# Fitting a nanobody to the surfactin thioesterase subunit

How does a binder grip a surface where oily side chains sit right beside charges and exposed backbone? Covering a leucine or phenylalanine is usually favorable, but covering a polar group costs it its water, and something has to make up the loss. This site on the surfactin synthase thioesterase subunit from Bacillales poses both problems at once.

The target sequence: MREIKLFCLPYAGGSATAIYGRWKKYLHPQIECFPIELAGRGHRFAEPLYTTWKHAVEELFDLVKPHLDGSPVAFFGYSMGSILAFELAHKMKDWNEQDPVHLFLAARAAPNRQRNRPNIHHLPDRAFLDEVMKMGGTPEEILKHQELLHLFLPVLRADFKMTETYECPAKKVELHCDLSALGGVEDRISREDLLAWSSYTKGNTSVHLFDGSHFFIHEHTEGMIHLIHQKLLHPSLV

The starting nanobody (VHH): EVQLVESGGGLVQAGGSLRLSCVASGITLSDSLNAWYRQPPGNERDWVATIIATVERYADSVKGRFTVSRDNAKNTLYLQMNSLEPEDTATYYCWDYDNNIWGQGTLVTVSS

Predicted starting complex, target first:
């Protein structure tokens, strides 16, 4: 029986293995979860940080490529991870002509939508952290202590720079997969911003809203697992 | 279920040593930032030590006396506490950053 390979990409400052590792026990056995760990976090903490999204995508595809054996592939990305998942899906199609069976892109407007937030990656440390705190992704326990902030600041800044300097390159091919765009009801990303992902695939795009702000992922594991099962599995298995 | 469980606390004389343990179930510690915090009686919880990959960081009040470590095979975080002082008296908690999960704590009492 062929398993579906689900590659999962993290939000800025996050560890994919930590975020998605807990999903493994809840995912149906036909779905094999591959958290794609970025340099600079988790067990890769001491590795050099990415300076551009292009270099990140190239390196991350080297982590994906060994798993590409013709089995069905899906990608899940959250915020920064949505950009990476989208680019990796195109990289795969360029490499072996395989479409993913589905894209799950959360908490990120489509690239053809104008960003309404100023870039922050160049701000001085305190101002940068203040802006990150407004987004709600960093626990107060880290924010209270300068020693911990100094551990996290470089990876946060590099990830925001990568996200904020992203310009979607011209694509040689079109994706044909269905796409699920996920958002928080209280986030700054509108339903229209999410639906704009429809311009990036010939397949169908659906929008799924969850209660919460930008980091709704932490409060909706069951709902997101359910959605993944609905989109990837035969109806008799759901 | 996901749990962090601390143990190894107790009563110790000033100048003595204790080793605290934090066993994780339902998550893998080696993929995350792990930390020890402590809550002295009547005070807020305060940071003690952090480990991520091979990097260790310590609060100034414990530098040179405490050592954080992790045994990945046992999925266990440790805090070796030496040269204990009465002001080290607190409930000690382990914390996993990526899952934002705390243990229930283990009490350390340092007598003069």
């Amino acid at each position: 029986m062929r398993e579906i390979k689900l590659f999962c990409l993290p939000y800025a400052g996050g560890s994919a293995t930590a975020i998605y590792g807990r999903w493994k026990k809840y995912l149906h056995p036909q779905i094999e979860c591959f958290p794609i760990e970025l340099a600079g976090r988790g067990h890769r903490f001491a590795e050099p940080l990415y300076t551009t999204w292009k270099h990140a995508v190239e390196e991350l595809f080297d982590l994906v490529k060994p798993h590409l054996d013709g089995s069905p592939v899906a990608f899940f990305g959250y915020s920064m991870g949505s950009i990476l998942a989208f680019e990796l899906a195109h990289k795969m199609k360029d490499w072996n002509e395989q479409d993913p069976v589905h894209l799950f892109l959360a908490a990120r407007a489509a690239p053809n939508r104008q960003r309404n937030r100023p870039n922050i990656h160049h701000l001085p440390d305190r101002a940068f952290l203040d802006e990150v705190m407004k987004m709600g992704g960093t626990p107060e326990e880290i924010l209270k202590h300068q020693e911990l902030l100094h551990l996290f600041l470089p990876v946060l800044r590099a990830d925001f720079k990568m996200t904020e300097t992203y310009e979607c390159p011209a694509k040689k091919v079109e994706l044909h997969c269905d796409l699920s765009a996920l958002g928080g009801v209280e986030d700054r990303i509108s339903r229209e911003d999410l639906l704009a992902w429809s311009s990036y695939t010939k397949g169908n795009t659906s929008v799924h809203l969850f209660d919460g702000s930008h980091f709704f992922i932490h409060e909706h594991t069951e709902g997101m697992i359910h959605l993944i099962h609905q989109k990837l599995l035969h109806p008799s298995l759901v | 279920e996901v749990q962090l469980v601390e143990s190894g606390g107790g009563l110790v004389q000033a100048g003595g040593s204790l080793r605290l343990s934090c066993v994780a179930s339902g998550i893998t510690l080696s993929d995350s930032l792990n930390a020890w915090y402590r809550q002295p009686p009547g005070n807020e919880r305060d940071w003690v030590a952090t480990i991520i990959a091979t990097v260790e960081r310590y609060a100034d009040s414990v530098k040179g006396r405490f050592t954080v470590s992790r045994d990945n095979a046992k999925n266990t975080l440790y805090l070796q506490m030496n040269s204990l002082e009465p002001e080290d008296t607190a409930t000690y908690y382990c914390w996993d950053y990526d899952n934002n999960i705390w243990g229930q704590g283990t009490l350390v009492t340092v007598s003069s």

Residues are numbered sequentially along each chain, without an antibody numbering scheme. All structures and changes in binding described here are computed, and none has been checked by measurement. Each variant is built on the running best and compared with it.

## CDR3 and the loops facing it

The first substitution is Y97F. The binder's Tyr97, in CDR3, rests against the target's Pro139, Ile142 and Phe152. Should Y97F be made, recognition of the target is predicted to improve, so it is carried forward. Phe97 keeps the same neighbors, and the binder's Ile27 now meets the target's Arg22. In such nonpolar company, the tyrosine hydroxyl was probably a burden to bury.

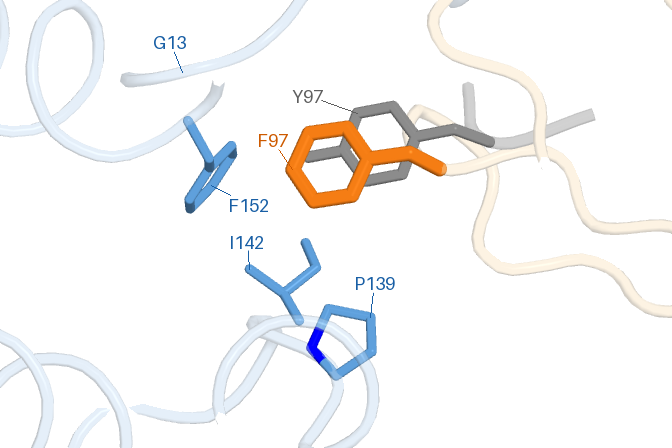
Y97F near the target's Pro139, Ile142 and Phe152, with the old side chain gray, the new one orange and target residues blue. These views use one predicted model apiece and draw its polar contacts as dashes; only those that persist from model to model count as bonds in the text.

Next door, D98Y replaces an aspartate that touches the target's Ser15 and Ala18, hydrogen bonding to the Ser15 backbone and, through its own backbone, to Tyr11. The D98Y variant is predicted to bind more strongly, and it becomes the running best. Tyr98 gives up those bonds but still covers Ser15 and Ala18, and its hydroxyl reaches the backbone of the target's Gly42. The ring likely offers a broad contact surface while delivering a polar tip to a more distant partner.

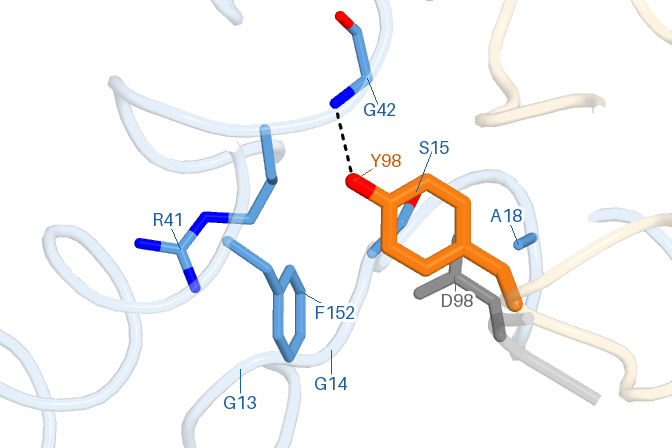
D98Y among the target's Ser15, Ala18 and Gly42.

## CDR2 and the loops around it

T50I alters a CDR2 threonine that leans on the target's Leu148. Set against the running best, this variant is expected to bind about the same, and it is not kept. Ile50 touches the same leucine, while the binder's Tyr37 trades a hydrogen bond to the target's Glu141 backbone for contact with His145. Extra greasiness here seems to buy little.

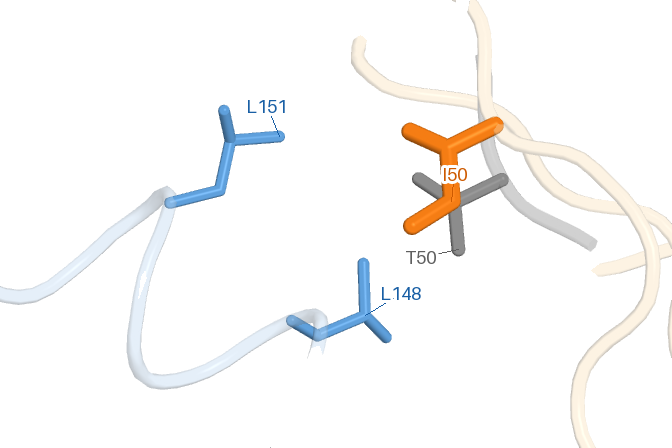
T50I beside the target's Leu148 and Leu151.

D31G/R57S/Y98W changes all three CDRs. Asp31 touches the target's Thr17, Arg57 lies against its Leu151, and Tyr98 holds its link to Gly42. With these substitutions, predicted recognition deteriorates sharply, and they are dropped. The model cannot settle on a reliable pose, so there are no new contacts to interpret. Tryptophan lacks tyrosine's hydroxyl, but any of the three could be responsible.

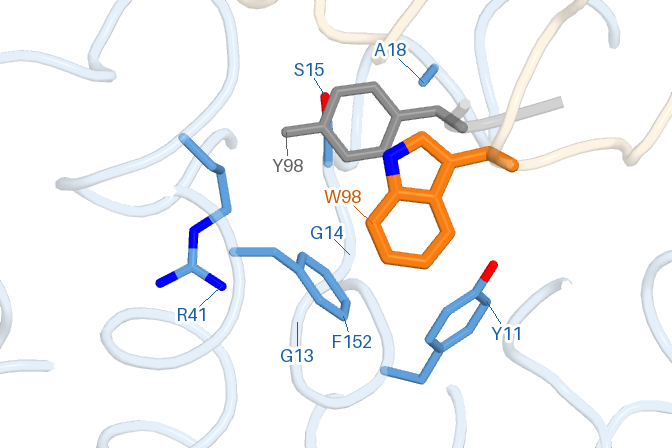
Y98W with the target's Tyr11, Ser15, Ala18 and Arg41.

Y98N changes only the tyrosine that spans the target's Ser15, Ala18 and Gly42. This variant is expected to bind more weakly than the running best, which stands. Asn98 retains only Ala18, and the binder's Ile27 and Asn99 both let go of the target's Arg22. Asparagine can form hydrogen bonds, but it appears too short to make the one to Gly42.

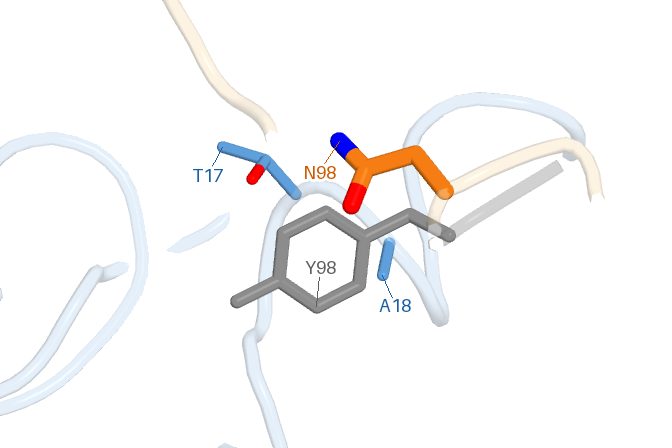
Y98N near the target's Thr17 and Ala18, with the old binder laid onto the new pose.

T50Y/I52L/V55F reworks CDR2, where Thr50 meets the target's Leu148, and Ile52 and Val55 share its Phe45. Against the running best, the variant comes out weaker in the prediction and is set aside. Leu52 stays with Phe45, but Phe55 leaves it for Leu151, which Tyr50 also reaches. The binder's Arg57 loses Leu151, and its Tyr37 loses the target's Glu141. The added rings may displace useful contacts, though their separate effects are unknown.

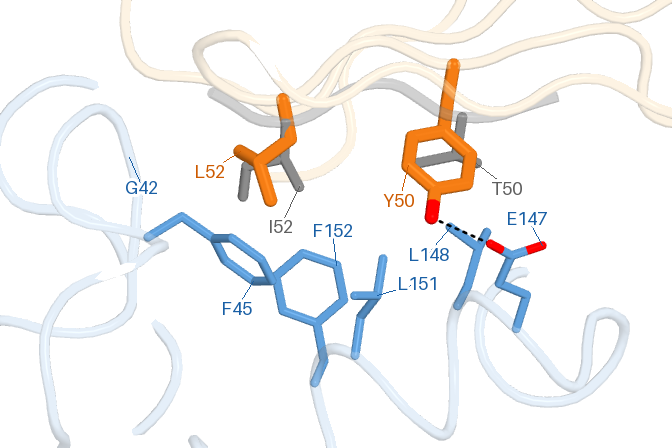
T50Y and I52L facing the target's Phe45, Leu148, Leu151 and Phe152.

## The nonpolar patch and its rim

I52V/W95M/N99L involves Ile52, on the target's Phe45, and two CDR3 residues: Trp95, against its Pro139 and Glu141, and Asn99, hydrogen bonded to its Arg22. Should all three be made, recognition is predicted to improve, and the trio joins the running best. Val52 keeps Phe45, Met95 keeps Pro139, and Leu99 settles on Ala18 with no bond to Arg22. The binder's Leu33, Thr50 and Phe97 gain contact with the target's Phe152, Leu151 and Leu148, respectively. Smaller side chains at 52 and 95 may let the nonpolar faces sit closer, but no single substitution can take the credit.

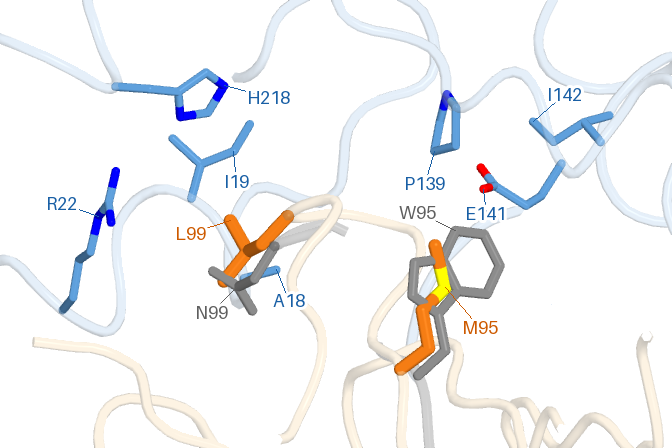
W95M and N99L with the target's Ala18, Arg22, Pro139 and Glu141.

In T28I/L33W/E56I, only the CDR1 residue Leu33 starts with a steady partner, the target's Phe152. This variant is predicted to bind more strongly, and all three substitutions are carried forward. Trp33 spreads across the target's Ile142, Leu151 and Phe152, while Ile28 and Ile56 make no lasting contact. The binder's Asp31 gains a backbone hydrogen bond to the target's Thr17, although Thr50 and Arg57 slip from Leu151 and Phe97 from Pro139. A broad indole suits this oily patch and is the likeliest contributor, but it is never tried alone.

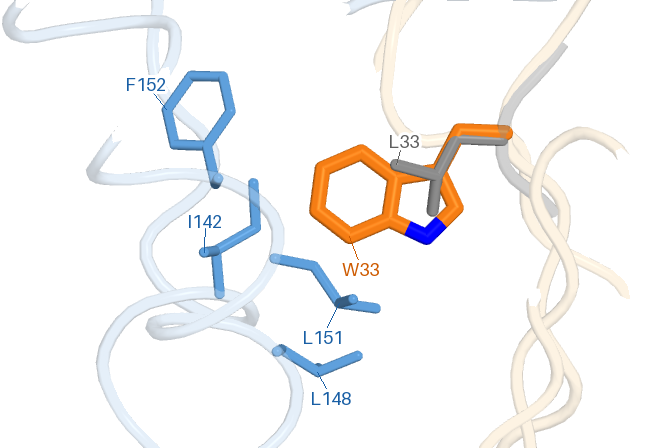
L33W against the target's Ile142, Leu148, Leu151 and Phe152.

## Around the target's Ser15 and Thr17

Y98Q swaps out the tyrosine that now lies along the target's Ser15, Ala18 and Gly42 and bonds to the Gly42 backbone. Compared with the running best, the variant is predicted to bind far more weakly and is discarded. Gln98 touches the target's Gly14, Ser15 and Ala18 and bonds to the Ser15 backbone, but misses Gly42. The binder's Trp33 also loses the target's Ile142. A nearer hydrogen bond apparently cannot replace the ring and its reach.

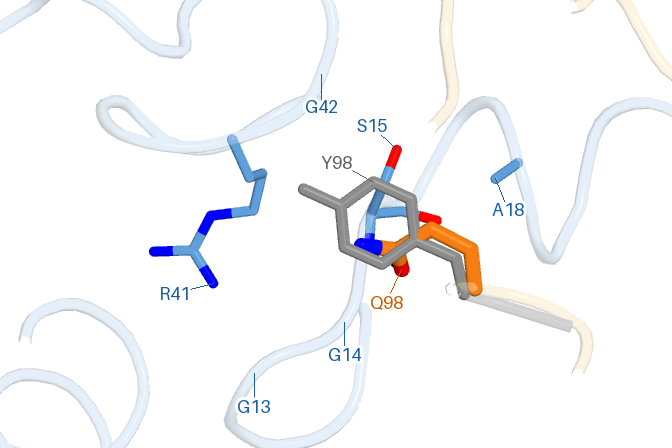
Y98Q among the target's Gly14, Ser15, Ala18 and Gly42.

D31E/Y98T/L99M changes Asp31, whose backbone bonds to the target's Thr17, together with Tyr98 on the Gly42 loop and Leu99 on the target's Ala18. If these are made, predicted recognition falls steeply, so none is kept. Glu31 leaves Thr17 and only brushes Gly42 and His43, Thr98 holds just Ala18, and Met99 grazes it. Given the single substitutions at 98, losing the tyrosine is a plausible main cause.

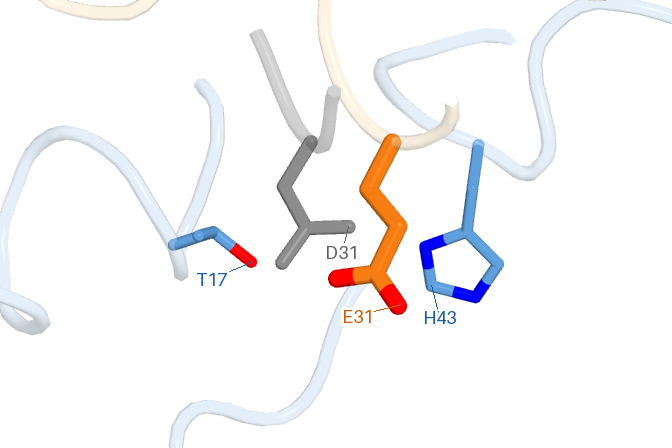
D31E near the target's Thr17 and His43.

Y98S puts a serine in place of the same tyrosine and its contacts with the target's Ser15, Ala18 and Gly42. This variant is expected to bind much more weakly, leaving the running best unchanged. Ser98 only skims the target's Tyr11, Ser15 and Ala18. A hydroxyl seems of little use without the ring that carries it across to Gly42.

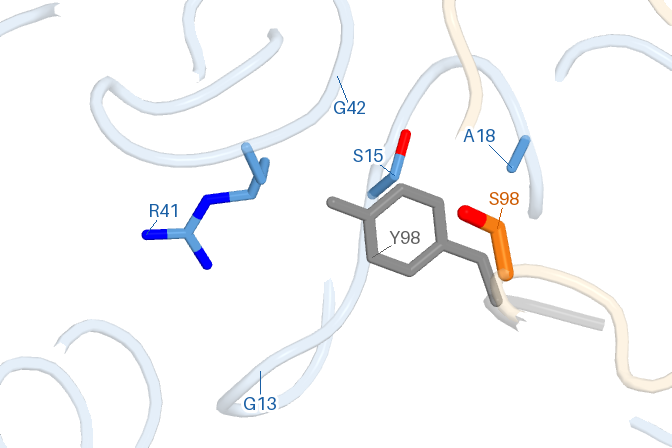
Y98S with the target's Ser15, Ala18 and Gly42.

## The edges of CDR1 and CDR2

G26N/S30Y/D31E stays within CDR1. Gly26 and Ser30 lightly brush the target's Arg22 and His43, respectively, and Asp31 holds its Thr17. The variant and the running best are expected to bind about equally, so nothing is carried forward. Asn26 gains a hydrogen bond to the target's Lys25, Tyr30 remains marginal, and Glu31 preserves the Thr17 contacts. That bond uses the binder's backbone, which may be why either acid can serve. An exposed bond to lysine competes with water and probably adds little.

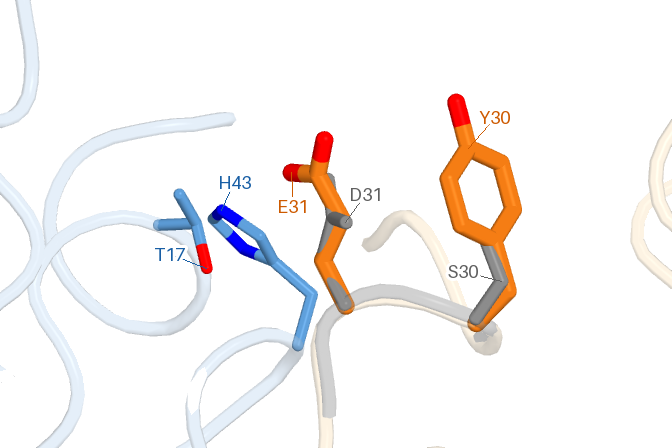
D31E and S30Y beside the target's Thr17 and His43.

V52Q/A53Q/L99M replaces Val52, Ala53 and Leu99, which touch the target's Phe45, His43 and Ala18, respectively. Should these be made, recognition is predicted to deteriorate greatly, and the running best stands. The glutamines keep their partners, but Met99 leaves Ala18 for the target's His218. The binder's Trp33 loses the target's Ile142, and Tyr98 no longer rests against Gly42. Longer, polar side chains in CDR2 may disturb the fit, though the methionine could also be responsible.

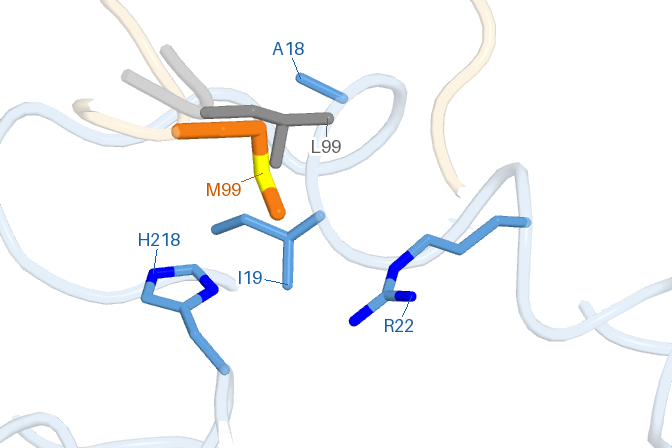
L99M with the target's Ala18, Ile19, Arg22 and His218.

T50S trims a methyl group from the threonine on the target's Leu148. The variant's computed binding is on par with that of the running best, and Thr50 stays. Ser50 hardly reaches Leu148, but the binder's Trp33 picks up that contact. Together with T50I, this suggests that position 50 tolerates modest changes in size and polarity.

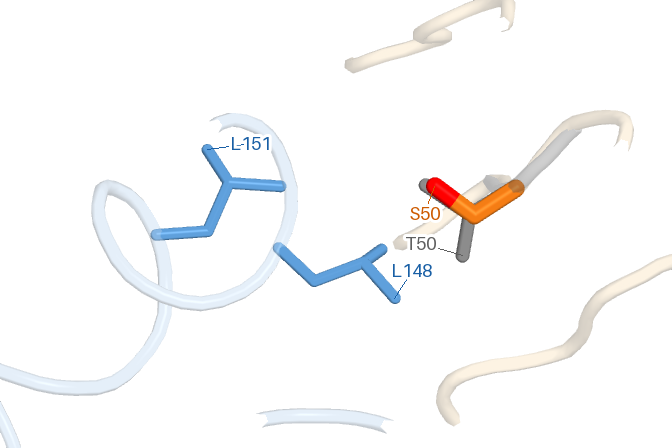
T50S beside the target's Leu148 and Leu151.

G26R/I27R/R57K changes peripheral residues: Gly26 grazes the target's Arg22, Ile27 its Ala18, and Arg57 its Glu147 and Leu151. Next to the running best, this variant is predicted to bind more weakly and is not kept. Arg26 lands near the target's Lys25, Arg27 finds no steady partner, and Lys57 behaves much like the arginine. The binder's Asp31 also loses its bond to the target's Thr17. Repulsion between positive charges is a reasonable suspect.

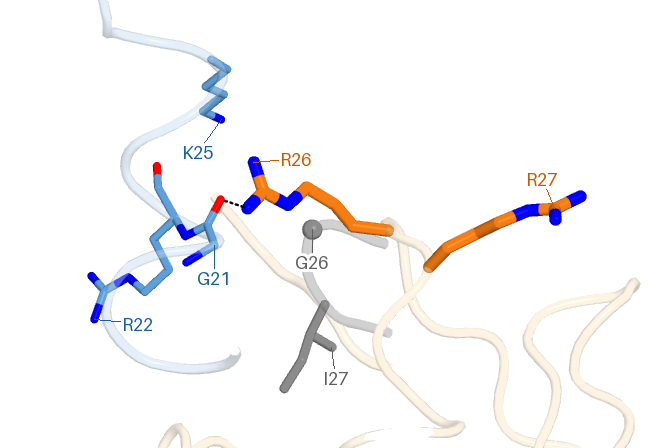
G26R and I27R near the target's Arg22 and Lys25, with the old binder laid onto the new pose.

A53S/Y98E/N100E alters Ala53 on the target's His43, Tyr98 on its Ser15, Ala18 and Gly42, and Asn100 on its Pro139. With these in place, predicted recognition drops sharply, and they are discarded. Ser53 adds a hydrogen bond to the His43 backbone and Glu100 keeps Pro139, but Glu98 loses Gly42. That fits the other replacements of Tyr98, and partly burying a charge may add to the cost.

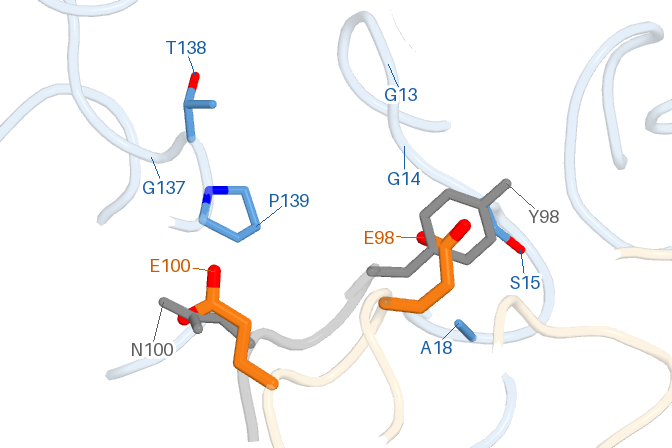
Y98E and N100E with the target's Ser15, Ala18 and Pro139.

## The whole interface

The best design overall carries T28I/L33W/I52V/E56I/W95M/Y97F/D98Y/N99L. It is predicted to bind far better than the starting nanobody, and its interface is modelled with confidence.

Its sequence: EVQLVESGGGLVQAGGSLRLSCVASGIILSDSWNAWYRQPPGNERDWVATIVATVIRYADSVKGRFTVSRDNAKNTLYLQMNSLEPEDTATYYCMDFYLNIWGQGTLVTVSS

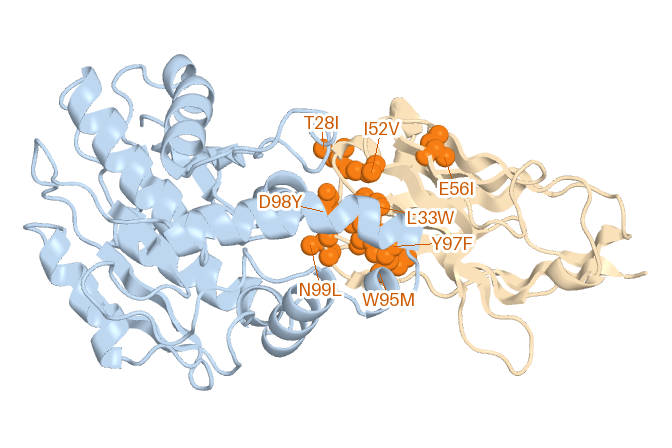
The whole final complex, with the target pale blue, the binder pale orange and side chains that differ from the start as orange spheres.

The predictions favor tyrosine at binder position 98 most clearly, with its ring along the target's Ser15 and Ala18 and its hydroxyl at the Gly42 backbone. Every variant that replaces it fares worse.

They also favor nonpolar aromatics over the target's Ile142, Leu148, Leu151 and Phe152: phenylalanine at binder position 97 and, less certainly, tryptophan at 33. Around these, the binder's Val52 and Val55 cover the target's Phe45, Met95 meets Pro139, and Leu99 meets Ala18, though none is tested alone. The framework's Tyr37, Trp47 and Trp102 add support along the stretch from the target's Glu141 to Leu148.

Binder position 50 accepts serine, threonine or isoleucine, and position 31 appears to accept either acid while its backbone holds the target's Thr17. On the evidence of combined substitutions, the predictions disfavor added rings at 50 and 55, glutamines at 52 and 53, and positive charge facing the target's Arg22 and Lys25.